# Reading the interface between a minibinder and glutaredoxin

The target is glutaredoxin from Corynebacterium.

Target sequence: MSSTEGGGGKLVELMVRRTCGSCARVQAQIAPVVEQAGCMLEIVDVDTDRGLAAEFGDRVPVVVIDGEEFACWEVDNGELALALL

Starting minibinder sequence: GRLSRAQLREIRELIRIMIENEREMRRLRRYIKKNEGNMPPPPPPPPGPGAPGIKKPPKRPLRPITAAILKHRRLKRRNENNAAQIIRIIAAA

Predicted structure:
């Protein structure tokens, strides 16, 4: 059955924690790629939700595209751009 | 101004999607509430990505409750975008 969630660009969520030293760097690195692709980027502090903290808290930063994990720790911008096509 | 037929059709479709998303969000909230007591405790903070001797963890499937939480967040954001678009259409008329 077709998804009813279509009709726009993909949602990119970057899972972060305040204790994560590299998370700001990765955000700055991927933001232009996400914007150029016409996609939405949301920064998600995993500590605001127990389930997100349990899932992602030991692996931040994590890039999730449309609910599926794409990459953790480091992101290749070329691979990200291709995934957002 | 007055809305054209095309603008009214666009607004109706945006609203239809929002109603469908709200129904799914309600279902997801019930699922999350039912299962929130079974979540594992949050892990301690790691030493940091790229630390010497620390390997990148493998990708793994998200737990079902996590997938539900993320889907709820995604639907909420999409409905906020639809509402903003409706406002822009009305303001441009």
């Amino acid at each position: 059955m077709s998804s009813t969630e279509g009709g726009g660009g993909k949602l990119v969520e970057l899972m972060v924690r305040r204790t994560c030293g590299s998370c700001a760097r990765v955000q700055a690195q991927i933001a232009p790629v996400v914007e150029q692709a016409g996609c939405m980027l949301e920064i998600v502090d995993v500590d605001t939700d127990r389930g997100l903290a349990a899932e992602f808290g030991d692996r931040v930063p994590v890039v999730v595209i449309d609910g599926e994990e794409f990459a953790c720790w480091e992101v290749d911008n070329g691979e990200l751009a291709l995934a957002l096509l | 101004g007055r809305l054209s037929r095309a603008q009214l059709r666009e607004i109706r479709e945006l609203i239809r999607i929002m109603i469908e998303n709200e129904r799914e969000m309600r279902r997801l909230r019930r699922y999350i509430k039912k299962n929130e007591g079974n979540m594992p405790p949050p892990p301690p903070p790691p030493p940091g990505p790229g630390a010497p001797g620390i390997k990148k963890p493998p990708k793994r499937p998200l737990r079902p409750i996590t997938a539900a939480i993320l889907k709820h967040r995604r639907l909420k954001r999409r409905n906020e975008n639809n509402a903003a678009q409706i406002i822009r259409i009305i303001a441009a008329a």

Nothing here is measured: all structures and effects on binding come from a model that predicts structure.

## The binder's proline-rich loop

Step 1. What happens when the starting binder, our first parent sequence, takes K to R at position 56 and P to N at position 61? In its loop, K56 grazes target C72 and W73, while P61 makes no lasting contact.

Result: Predicted binding is essentially unchanged, and the parent sequence stays. Neither new residue holds on to the target. The pose shifts, bringing binder P42 against target E55 and binder P45 against target W73, while binder L62 leaves E55.

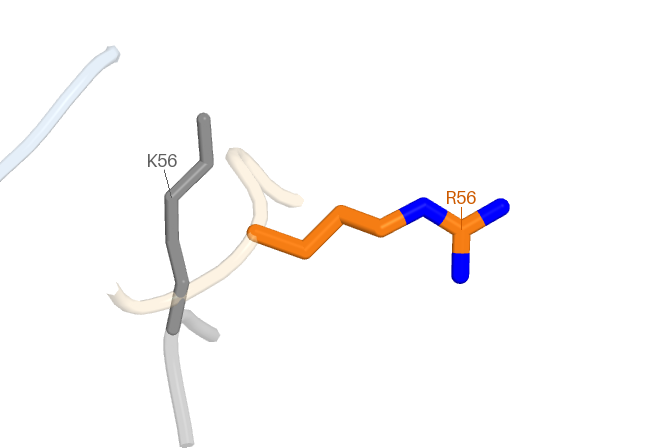
K to R at position 56, old binder overlaid on the new pose, with the old side chain gray and the new one orange; target residues, otherwise blue, are too distant to draw. The close-ups each come from a single predicted structure, whose polar contacts are dashed; a bond that most other predictions lack is treated as absent in the text.

Step 2. Binder P45, in the same loop, only brushes target R17. What does P to A at position 45 do?

Result: The mutation is predicted to improve binding and enters the parent sequence. Alanine touches R17 just as lightly, and binder L70 loses its contact with target M15, so the contacts do not explain the gain. Removing a proline ring may let a stiff segment settle more comfortably.

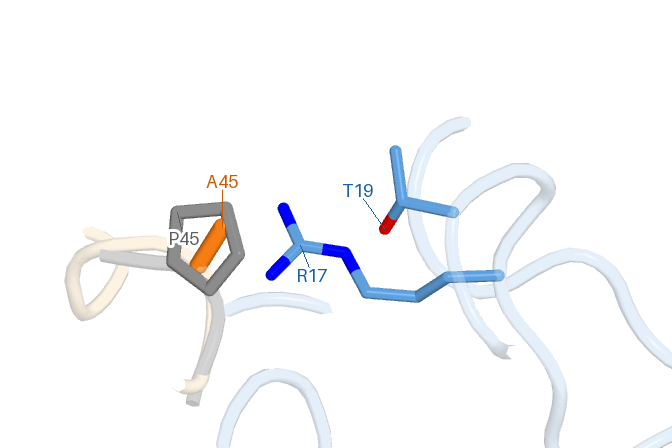
P to A at position 45, with target R17 and T19.

Step 3. How about P to A at position 42, where the loop proline rests against A53 of a target helix?

Result: Predicted binding is about the same, and the mutation is left behind. Alanine only skims target A53 and A54, which suggests that the proline's packing contributes little.

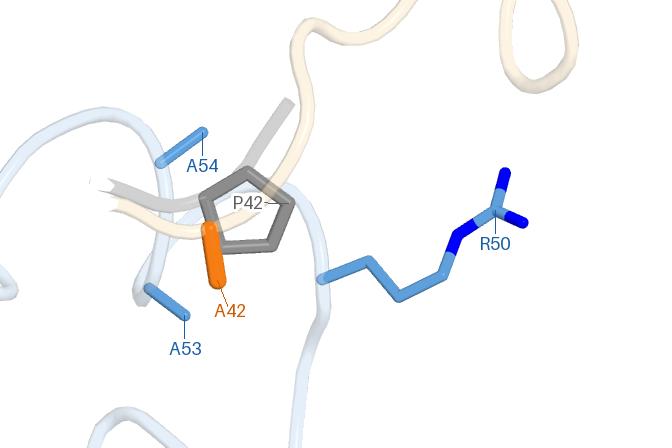
P to A at position 42, with target R50, A53 and A54.

## Around target E55 and F56

Step 4. Binder L62 lies in the loop against target E55 and F56, and binder R74, in the second helix, lies against target L11 and D66. What follows from L to N at position 62 with R to S at position 74?

Result: Predicted binding is reduced, so neither is kept. Both new residues make only glancing contacts. Binder R63 loses its backbone hydrogen bond to target E55, although binder R78 gains a salt bridge with target D66. Small polar side chains probably cover these surfaces less well, but the cost cannot be assigned to either mutation alone.

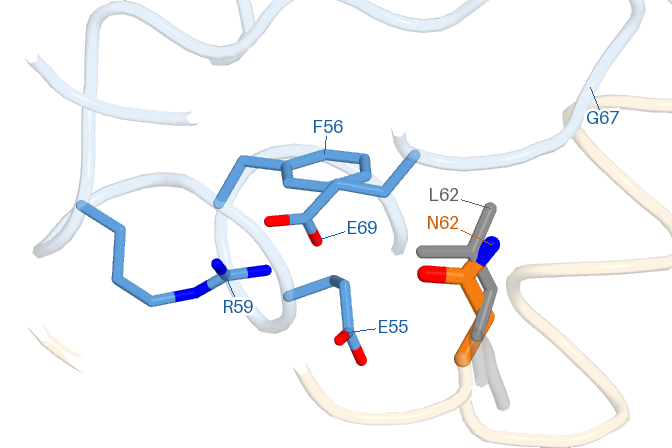
L to N at position 62, with target E55, F56, R59, G67 and E69.

Step 5. What about E to Q at position 36 together with R to Y at position 63? Binder E36, in the first helix, has a backbone hydrogen bond to target R50. The loop's R63 has both a backbone hydrogen bond and a salt bridge to target E55.

Result: The pair is predicted to impair binding and is dropped. Binder Y63 keeps the backbone bond and leans on E55 without a charge to pair with it, while Q36 hardly reaches R50. The pose shifts, and despite new contacts elsewhere, binder M39, P40 and P43 come away from target R50, A54 and G57. Loosening that stretch may account for the decline.

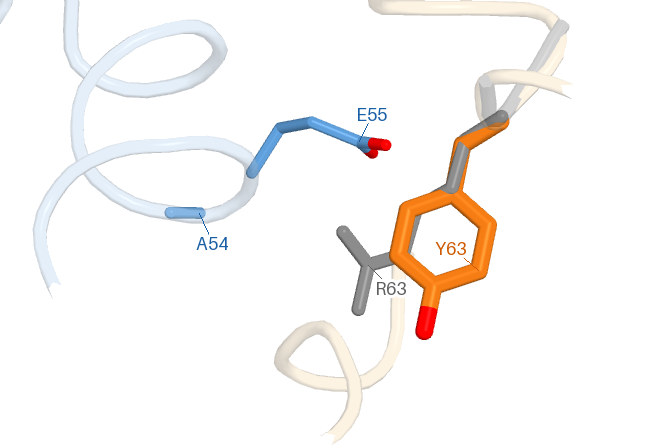
R to Y at position 63, with target A54 and E55.

Step 6. Binder T66, in the second helix, hydrogen-bonds to target E55 and sits against both E55 and F56. What would you expect from T to K at position 66?

Result: Predicted binding is sharply reduced, and threonine stays. The model cannot place this binder reliably, so there are no new contacts to interpret. Lysine could in principle pair with glutamate, but its long, charged side chain probably fits poorly so close to the target helix.

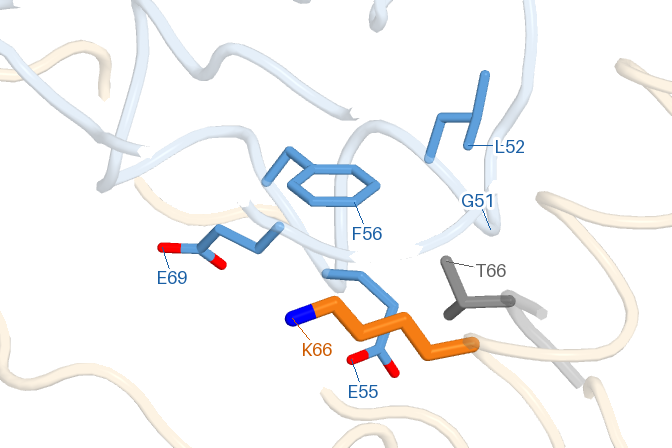
T to K at position 66, with target G51, L52, E55, F56 and E69.

## The loop's path from target R50 to W73

Step 7. Return to binder P42 and its contact with target A53. How does the much bulkier P to W at position 42 fare?

Result: Tryptophan is predicted to impair binding and is not retained. It merely brushes target A54. Binder P46 and L70 gain contacts, but binder P40 leaves target A54 and binder P43 leaves target G57 and D58. Since alanine is tolerated here, bulk is a likelier cause than the loss of proline.

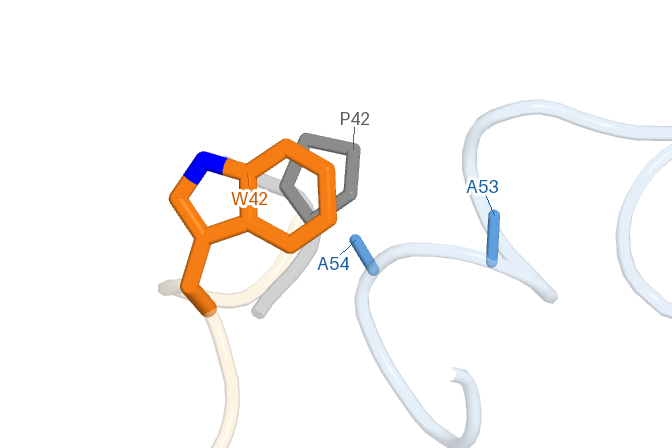
P to W at position 42, old binder overlaid on the new pose, with target A53 and A54.

Step 8. Farther along the loop, binder P49 just reaches target S22. Does P to N at position 49 make a difference?

Result: Predicted binding is effectively unchanged, and proline remains. Asparagine comes near target C20, S22, V60, P61 and W73 but engages none firmly. Such faint contacts seem to add little.

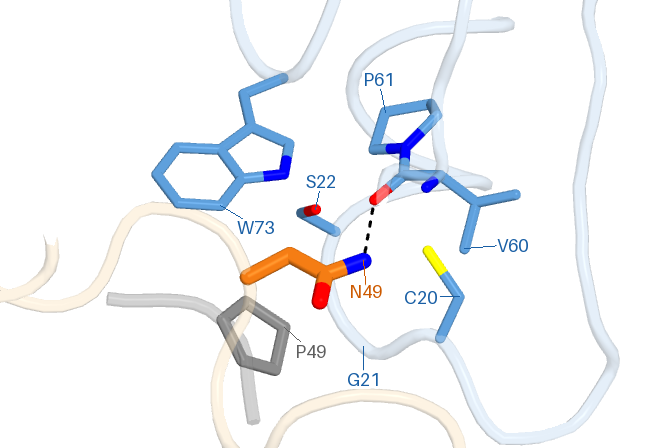
P to N at position 49, with target C20, G21, S22, V60, P61 and W73.

Step 9. What comes of M to Y at position 39 with R to K at position 63? The loop's M39 covers target R50 and G51 and has a backbone hydrogen bond to R50. Binder R63 holds target E55 through its backbone and its charge.

Result: Predicted binding is reduced, and the parent sequence stands. Tyrosine keeps the packing and lysine the salt bridge, but both backbone hydrogen bonds disappear, while binder L70 regains target M15. The aromatic ring or the altered reach of lysine might disturb the fit; this step cannot separate them.

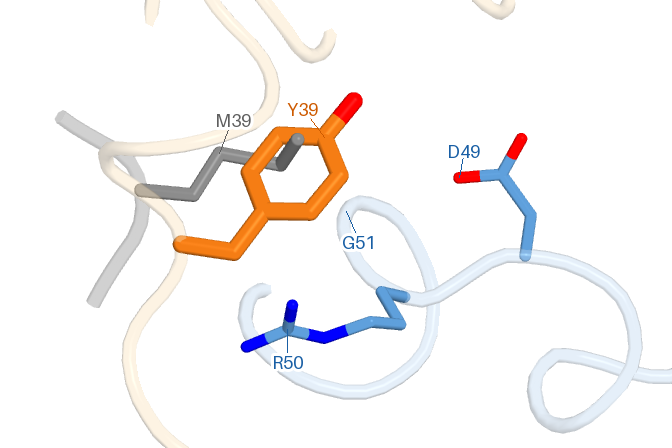
M to Y at position 39, with target D49, R50 and G51.

Step 10. In the current parent sequence, K56 lies against target C72 and W73, and R63 still pairs with target E55. What happens with K to P at position 56 and R to S at position 63?

Result: There is little change in predicted binding, and neither mutation is adopted. Proline covers the same two target residues, and serine keeps the backbone hydrogen bond to E55 without the salt bridge. Unless the mutations offset each other, neither positive charge appears essential.

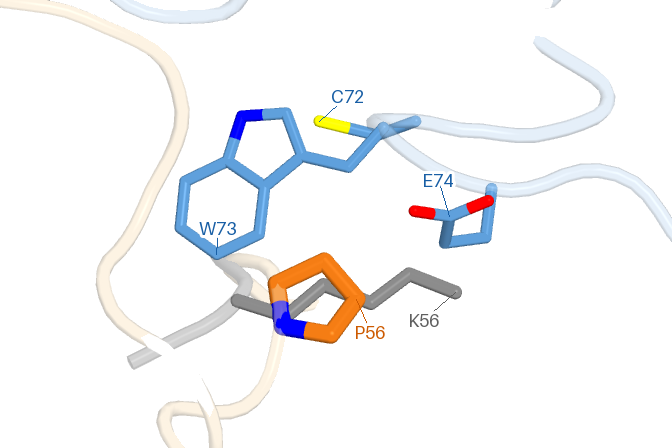
K to P at position 56, with target C72, W73 and E74.

## On and beside the target helix

Step 11. Binder K55, in the loop, grazes target W73, while binder T66 contacts target F56 and hydrogen-bonds to E55. How do K to R at position 55 and T to V at position 66 compare?

Result: Predicted binding is about the same, so the parent sequence is retained. Binder R55 finds no stable partner, and valine sits against E55 and F56 without the hydrogen bond. The pose shifts, with binder P42 and A45 gaining contacts as M39, P40 and P43 lose some. Set beside lysine's result, this suggests that compact shape matters more than a hydroxyl at position 66.

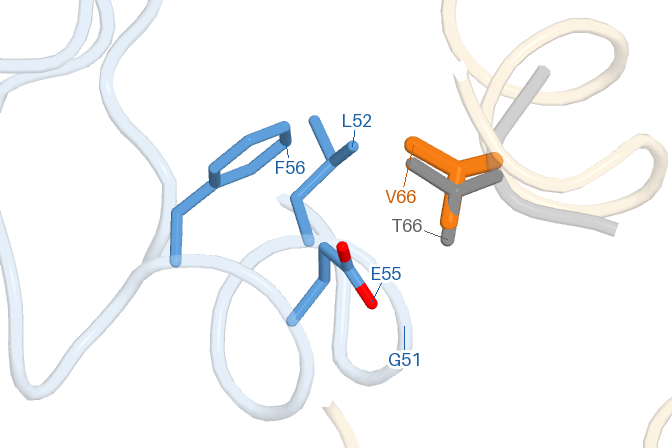
T to V at position 66, with target G51, L52, E55 and F56.

Step 12. What does M to L at position 39 do, given methionine's packing against target R50 and G51 and its backbone bond to R50?

Result: Predicted binding is improved, and leucine joins the parent sequence. It covers the same residues without the hydrogen bond, so that bond is apparently dispensable. No added contact explains the gain. Leucine, less flexible than methionine and smaller than tyrosine, may better suit the surface left open by a glycine.

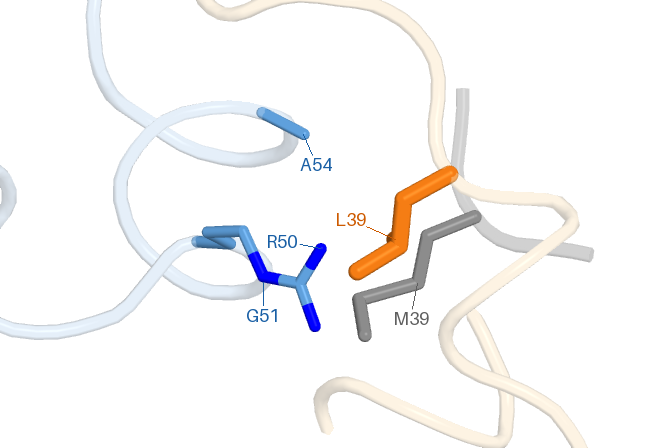
M to L at position 39, with target R50, G51 and A54.

Step 13. The loop's P44 lightly touches target R17, G57 and D58. What is the effect of P to L at position 44?

Result: Predicted binding is roughly unchanged, and the mutation is set aside. Leucine only brushes R17, while binder P49 and K59 lose contact with target S22 and F70, respectively. The larger side chain seems to find no hydrophobic surface to use.

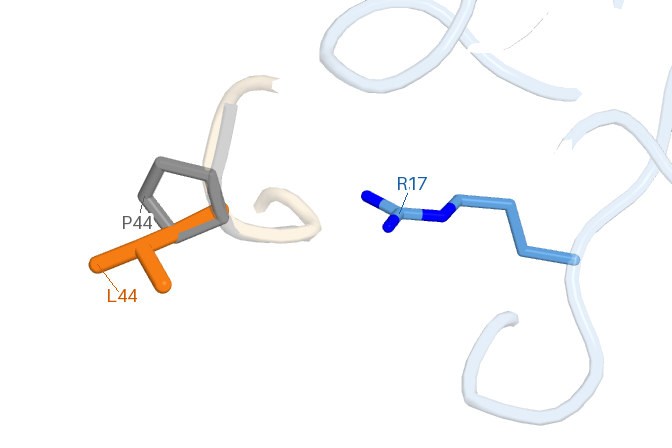
P to L at position 44, with target R17.

Step 14. And L to P at position 39, where leucine now covers target R50 and G51?

Result: Proline is predicted to impair binding, so leucine stays. Position 39 loses its hold and the pose shifts. Binder P43 separates from target R17, G57 and D58, while binder R60 gains a salt bridge and a backbone hydrogen bond with target E69, and binder L62 meets target G67. Proline probably lacks the reach or backbone freedom to anchor this end of the loop.

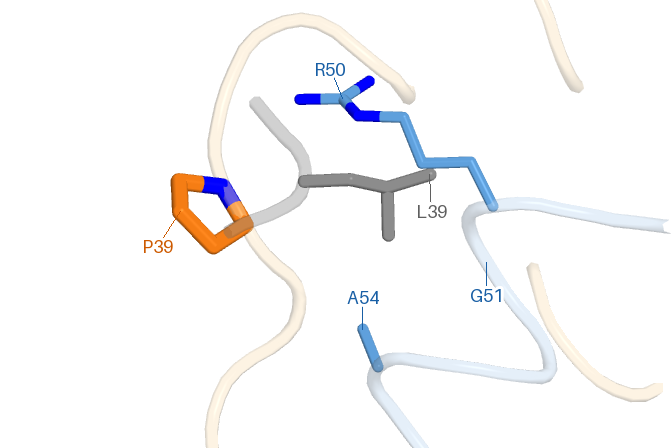
L to P at position 39, with target R50, G51 and A54.

## The binder's second helix

Step 15. Binder L75 has no persistent contact with the target. What does L to A at position 75 bring?

Result: Predicted binding stays about level, and leucine is kept. Alanine makes no lasting contact either, as expected for a position outside the interface. Binder P49 and L70 lose their packing against target S22 and L52, respectively, at no evident cost.

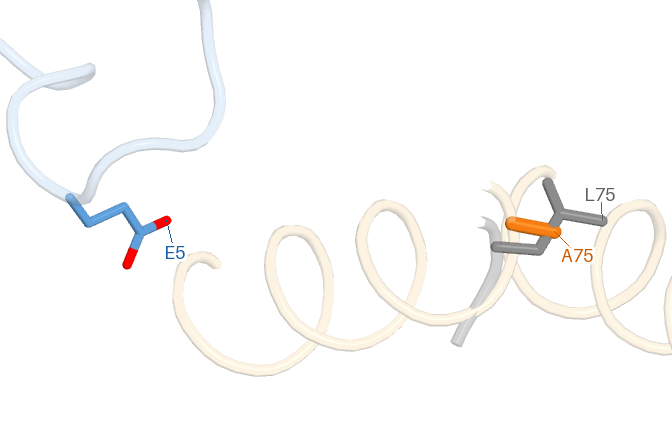
L to A at position 75, with target E5.

Step 16. Binder A67 also lacks a steady partner, and binder N81 only skims target M40. What follows from A to R at position 67 with N to V at position 81?

Result: The pair is predicted to improve binding, and both are carried forward. Arginine forms a salt bridge with E68 on a target strand, valine still only skims M40, and binder K59 leaves target F70. The new charge pair is a plausible explanation, though neither mutation is tested alone.

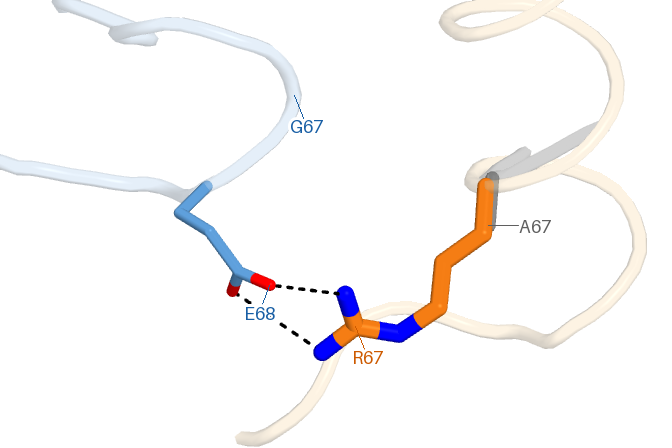
A to R at position 67, with target G67 and E68.

## The interface as a whole

The best design combines M to L at position 39, P to A at position 45, A to R at position 67 and N to V at position 81. Its predicted binding is greatly improved over the start, and its interface is modelled with confidence.

Final sequence: GRLSRAQLREIRELIRIMIENEREMRRLRRYIKKNEGNLPPPPPAPPGPGAPGIKKPPKRPLRPITRAILKHRRLKRRNEVNAAQIIRIIAAA

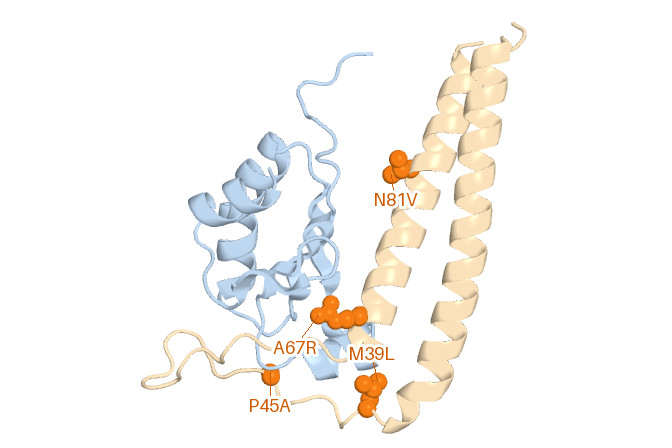
The whole final complex, with the target pale blue, the binder pale orange and the side chains that differ from the start as orange spheres.

What, then, does this target want? The predictions favor close packing along its helix from R50 to F56, supplied by binder L39, P40, L62, T66, I69 and L70. Leucine is the best of the residues tried at position 39. Position 66 suits a compact side chain such as threonine or valine, and position 62 probably prefers a hydrophobic one. In the binder's loop, alanine is favored over proline at position 45, P43 lies against target G57 and D58, and I54, K56 and P57 gather around target W73.

Around this packing, the predictions favor positive side chains facing the target's acidic ones. Binder R60 and R63 pair with target E55, binder R67 with target E68, binder R73 with target E13 and E42, and binder R77 with E42. These pairs may not all matter equally, since serine at position 63 is tolerated in one combination.

The predictions argue most strongly against lysine at position 66, and also against tryptophan at 42 and proline at 39. Three pairs are disfavored without a single culprit: asparagine at 62 with serine at 74, glutamine at 36 with tyrosine at 63, and tyrosine at 39 with lysine at 63.